# Mutating a minibinder against ribosomal protein uS9

The target was small ribosomal subunit protein uS9: MEQYYGTGRRKTSVARVFLRPGSGNIQVNGLPFAEYFGGLVKAVSALEPLRQVDATNRFDAYITVKGGGKSGQIDAIQLGIARALVNYDGDLRAKLKPAGLLTRDPREVERKKYGKHKARRAPQYSKR

The starting minibinder: EDERDRLLRLVDEVVRALKRYARLNENFLREMFREVIKRNQGEDLSEDIFDRLFDIFMRKIRSQ

Every structure and binding outcome here is a computational prediction; none came from an assay.

## Helix 3 and the loop after helix 1

In silico, the Asp48Glu/Asp51Asn mutant's affinity was on par with the starting design's. Both positions lie in the binder's third helix and made no lasting contact with the target before or after. The starting design was kept.

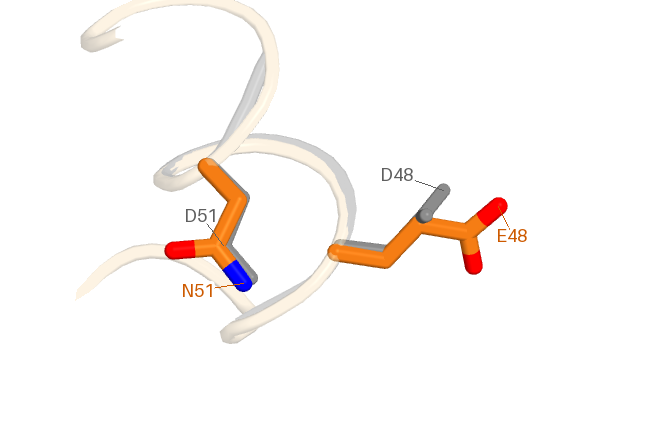
Asp48Glu/Asp51Asn, with old side chains in gray and new ones in orange; target residues, blue in these close-ups, are too distant to appear. Each close-up shows one of several predicted models, with close polar atoms joined by dashes; the description keeps to bonds found in a majority of the models.

Predicted binding strength for Tyr21Trp/Asn25Asp, in the loop after helix 1, seemed level with the best design so far. Tryptophan gave up tyrosine's hydrogen bond to the target's Glu48 but lay against Val44, Leu47, Glu48 and Arg51. Binder Asp25 lost asparagine's hydrogen bonds to the target's Ser23 and Asn57. Broader packing may have offset those losses. Neither mutation was kept.

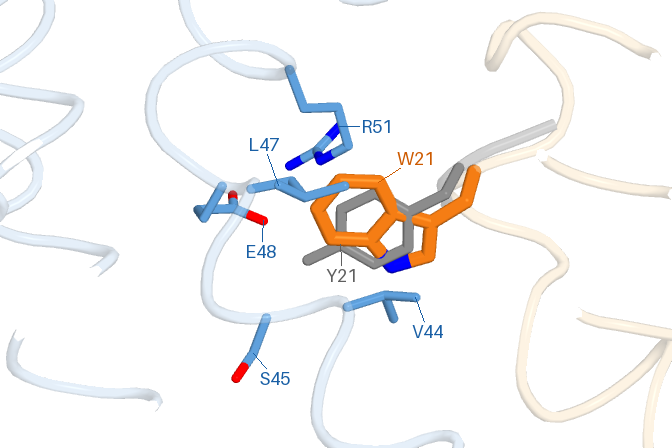
Tyr21Trp beside the target's Val44, Leu47, Glu48 and Arg51.

## Helix 2 and the adjoining loop

The modelled binding of Asn25Ser/Glu31Gln/Glu35Ala outperformed the best design so far. Binder Ser25 dropped asparagine's hydrogen bonds, and Gln31 only skimmed the target. In helix 2, the binder's Glu35 had rested against the target's Ala34 and Glu35; alanine kept just the Ala34 contact. Removing acids near a target acid plausibly eased repulsion, though no mutation was tested alone. All three were carried forward.

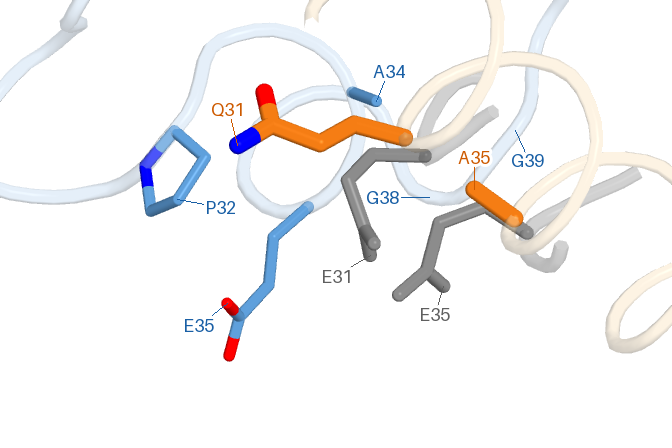
Glu35Ala and Glu31Gln near the target's Pro32, Ala34 and Glu35.

Tyr21His/Arg39Gln is worth a look, because it sharply impaired predicted binding. Histidine traded the hydrogen bond to the target's Glu48 for one to the Val44 backbone. In helix 2, binder Arg39 had hydrogen-bonded to the target's Gly38 backbone and lain along Gly39 and Leu40, whereas the shorter glutamine merely brushed Gly38. Since the tryptophan mutant had tolerated losing the Glu48 bond, the smaller ring or the missing arginine seemed likelier causes.

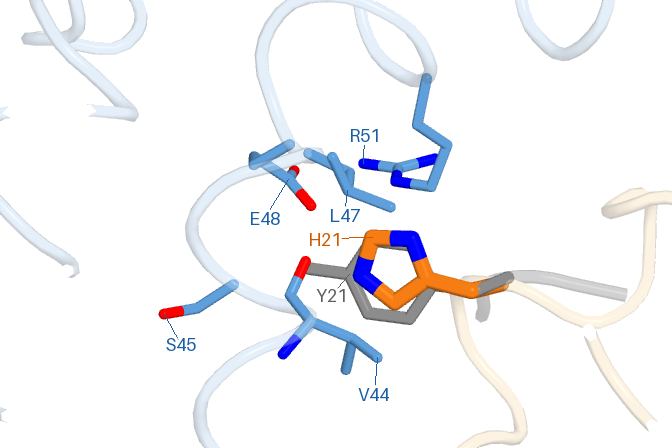
Tyr21His beside the target's Val44, Leu47, Glu48 and Arg51.

The computed affinity of Leu24Lys/Phe28His/Ala35Phe fell far below that of the best design so far. No reliable bound arrangement emerged, so the new contacts are unknown. Binder Leu24 had covered the target's Leu47 and Thr56, and Phe28 had nestled among Ile26, Phe33 and Leu47. Polar replacements probably suited this greasy patch poorly, though the added bulk at binder position 35 may also have mattered.

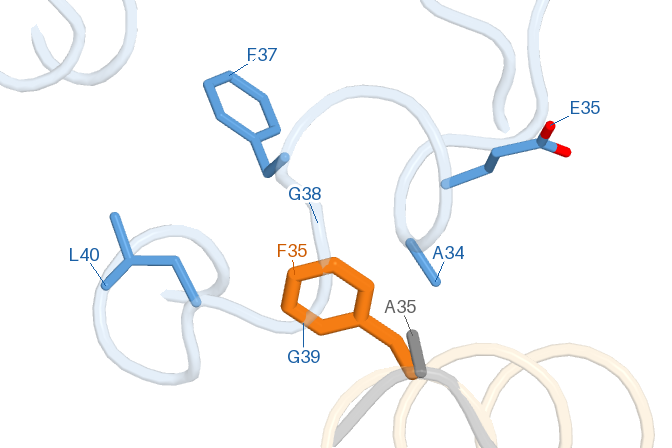
Ala35Phe, laid onto the earlier design's pose, near the target's Ala34, Glu35 and Gly38.

Binding for Arg23Ser/Met32Phe was predicted to be weaker than for the best design so far. In the binder's loop, serine hydrogen-bonded to the target's Thr56 and Asn57 but could not replace arginine's salt bridge to Asp54. In helix 2, phenylalanine reached the target's Phe33 and Val41 while leaving Gly39. The lost charge pair or the rigid ring could have been responsible.

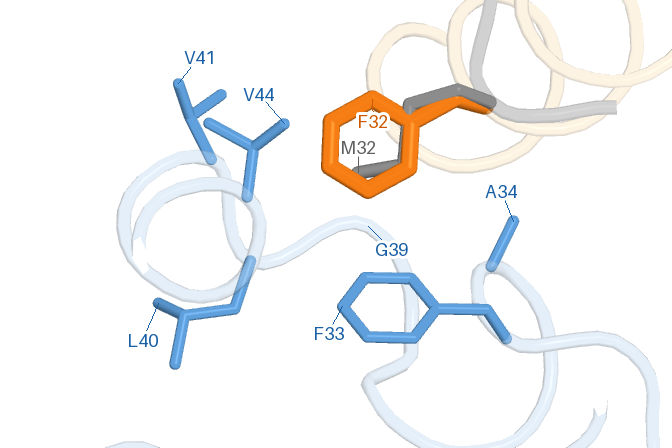
Met32Phe among the target's Phe33, Ala34, Val41 and Val44.

Met32Phe/Val36Ser/Gln41Ser also underperformed the best design so far in modelled binding. Binder Phe32 again spread widely over the target, and position 41 stayed clear of it. Binder Ser36 gained a hydrogen bond to the target's Gly39 backbone but lost valine's contact with Val41, which binder Leu18 also left. Poorer coverage of that hydrophobic side chain may have outweighed the new bond.

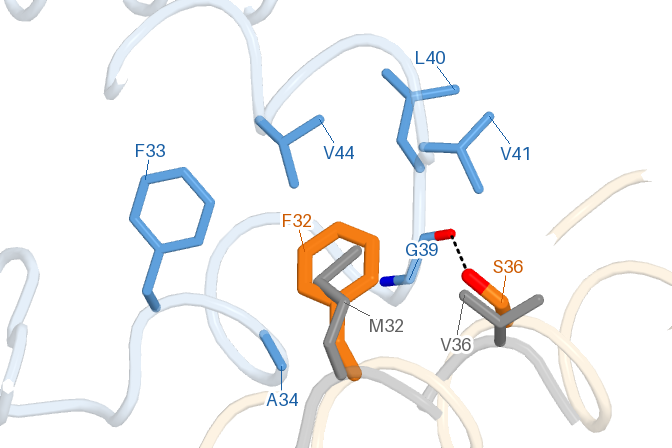
Met32Phe and Val36Ser around the target's Gly39, Val41 and Val44.

Arg23Leu/Leu24Tyr/Gln31Trp greatly weakened predicted binding. Binder Leu23 could not form the salt bridge to the target's Asp54. Tyr24 retained leucine's contacts and added a hydrogen bond to the target's Leu47 backbone, while binder Trp31 only grazed the surface. The missing salt bridge was again a suspect, although the contacts did not explain why this drop was so large.

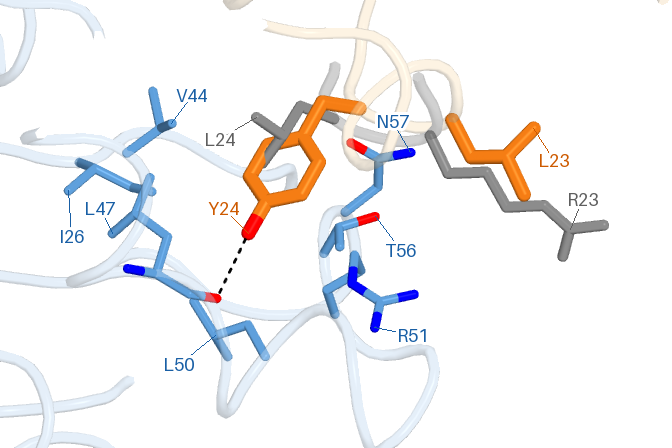
Leu24Tyr and Arg23Leu near the target's Leu47, Thr56 and Asn57.

## Contacts from both helices and the loop

In silico, the Ala17Ile/Arg39Phe mutant's affinity declined steeply relative to the best design so far. In helix 1, isoleucine touched the target's Val41 just as alanine had. Binder Phe39 still met the target's Gly39 but lost the Leu40 contact and the hydrogen bond to Gly38. Exposed backbone in this target loop likely favors a long hydrogen-bond donor, though crowding by isoleucine cannot be excluded.

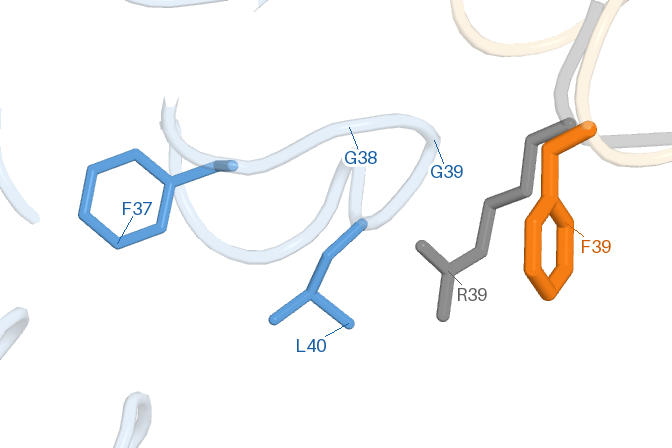
Arg39Phe beside the target's Gly38, Gly39 and Leu40.

Expected binding strength for Arg20Ala/Arg23Met/Ala35Leu was far lower than for the best design so far. The binder's loop lost its salt bridges from Arg20 to the target's Glu48 and from Arg23 to Asp54. Binder Leu35 added contact with the target's Glu35, but a little extra packing was apparently no substitute for those charge pairs.

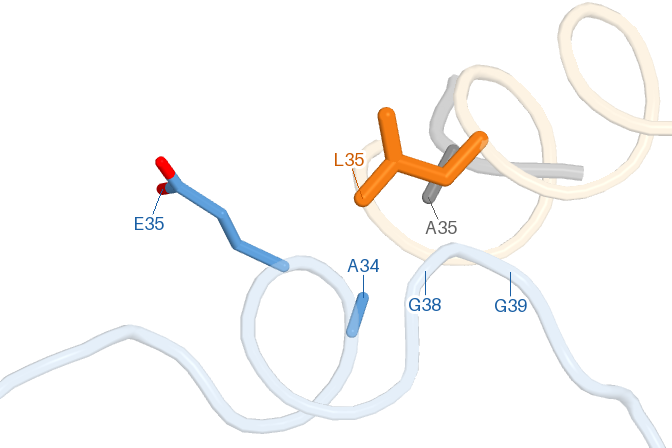
Ala35Leu beside the target's Ala34 and Glu35.

The modelled binding of Arg23Asp/Ser25Asn/Ser63Ala fell short of the best design so far. Binder Asn25 restored its original hydrogen bonds, and position 63 remained off the interface. Binder Asp23 kept a backbone hydrogen bond, now to the target's Asn57, but put an acid where Asp54 had found a positive partner, a probable cause of the decline.

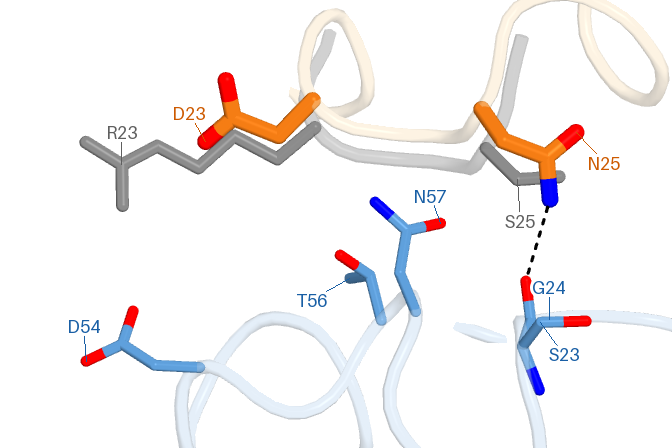
Arg23Asp and Ser25Asn near the target's Ser23, Asp54 and Asn57.

Gln31Met/Ala35Lys/Arg39Gly, all in helix 2, impaired predicted binding. Methionine settled against the target's Pro32, and lysine formed a salt bridge with the target's Glu35. Glycine, however, lost all of arginine's hold on the target's Gly38, Gly39 and Leu40, and may have loosened the helix too. The gains evidently did not cover the cost.

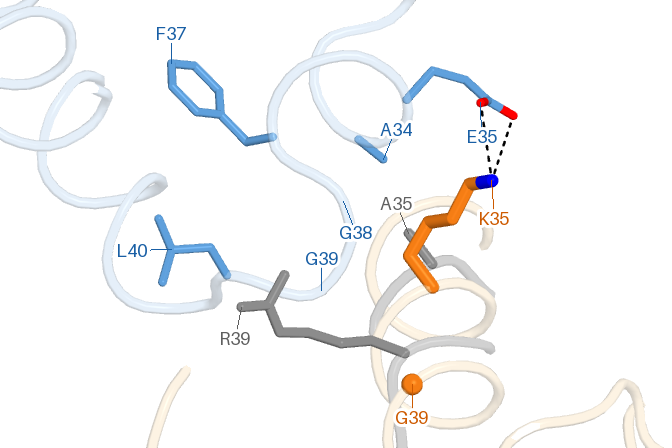
Ala35Lys and Arg39Gly near the target's Glu35, Gly38 and Gly39.

The computed affinity of Arg23Ser/Val36Thr/Gly42Ser declined relative to the best design so far. Binder Ser23 again exchanged the salt bridge to the target's Asp54 for hydrogen bonding. Binder Thr36 bonded to the target's Gly39 backbone while staying against Val41, and Ser42 did not engage the target. The clearest loss, and so the likeliest explanation, was the salt bridge.

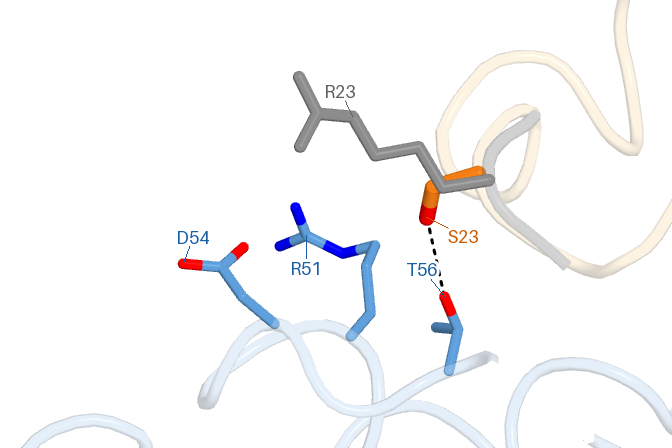
Arg23Ser near the target's Arg51, Asp54 and Thr56.

## The target's hydrophobic surface and its edges

Predicted binding for Leu24Ile/Phe28Gln was much weaker than for the best design so far. Isoleucine kept the target's Thr56 but no longer reached Leu47. Glutamine only glanced off the target's Gly24 and Ile26, abandoning Phe33 and Leu47. As with the earlier polar replacements here, the result suggested that this patch needs close hydrophobic cover.

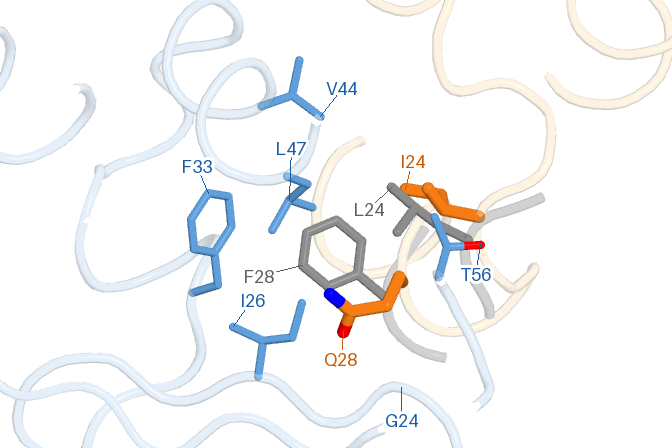
Phe28Gln and Leu24Ile by the target's Ile26, Phe33, Leu47 and Thr56.

Arg20Phe/Gln31Tyr underperformed the best design so far in modelled binding. Binder Phe20 still leaned on the target's Arg51, without arginine's like-charge repulsion, but forfeited the salt bridge to Glu48. Binder Tyr31 gained packing against the target's Pro32, while Met32 slipped off Val44. The attraction to Glu48 may have been worth more than the repulsion cost.

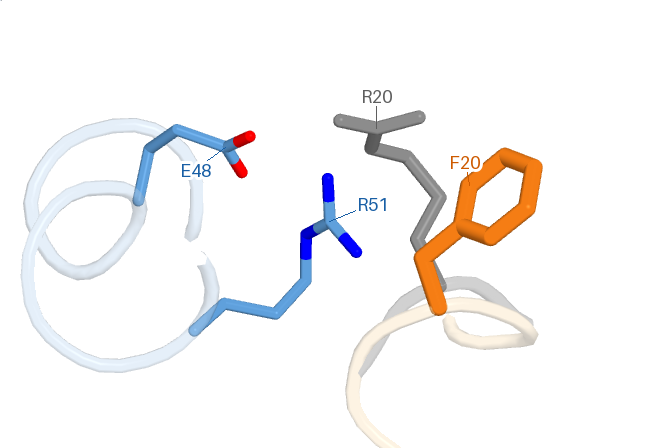
Arg20Phe beside the target's Glu48 and Arg51.

Phe33Leu/Val36Thr is worth a look, because it improved predicted binding over the best design so far. Threonine has valine's branched shape plus a hydroxyl, so it kept the contact with the target's Val41 while hydrogen-bonding to the Gly39 backbone. Binder position 33 stayed off the interface, but neighboring Met32 shifted from the target's Gly39 onto Phe33 and Val41. Val36Thr had also appeared in a weaker mutant, so it cannot take the credit alone. Both mutations were kept.

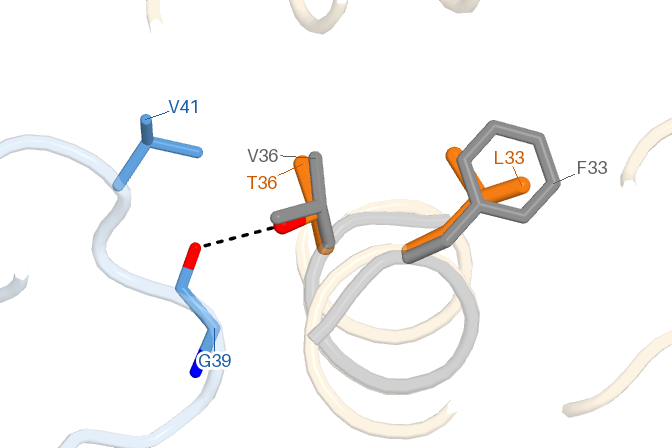
Val36Thr and Phe33Leu, with the target's Gly39 and Val41.

## The whole interface

The best design overall carried Asn25Ser/Glu31Gln/Phe33Leu/Glu35Ala/Val36Thr. It was predicted to bind far better than the starting design, with a confidently modelled interface.

Its sequence: EDERDRLLRLVDEVVRALKRYARLSENFLRQMLRATIKRNQGEDLSEDIFDRLFDIFMRKIRSQ

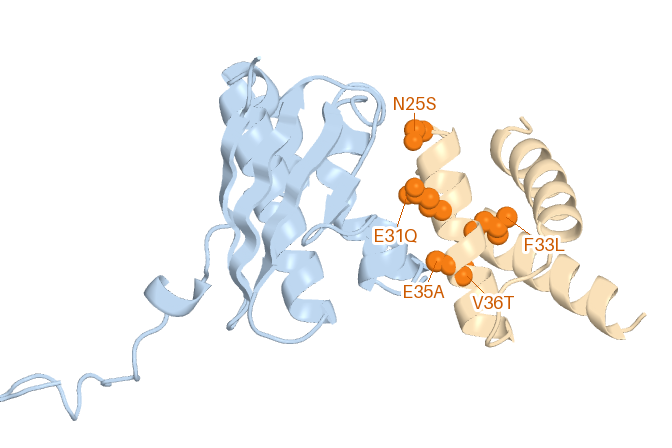
The final complex, with the target in pale blue, the binder in pale orange and the mutated side chains as orange spheres.

Mutations always came in groups, so preferences at single positions are inferences. The predictions favor a hydrophobic center: binder Leu24, Phe28 and Met32 over the target's Ile26, Phe33, Val44 and Leu47, with Ala17 and Leu18 against Val41. Position 21 appears to suit a large aromatic, either tyrosine or tryptophan.

Around that center, they favor binder arginines at 20, 23 and 39, meeting the target's Glu48, Asp54 and Gly38 backbone respectively. Every mutant that replaced one was predicted to bind less well. Threonine at binder position 36 offers both packing and a hydrogen bond, and neutral residues at 31 and 35 seem to suit the area around the target's Glu35.

The predictions argue against polar residues at binder positions 24 and 28, phenylalanine at 32, an acid facing the target's Glu35 or Asp54, and giving up any of those arginines for extra packing.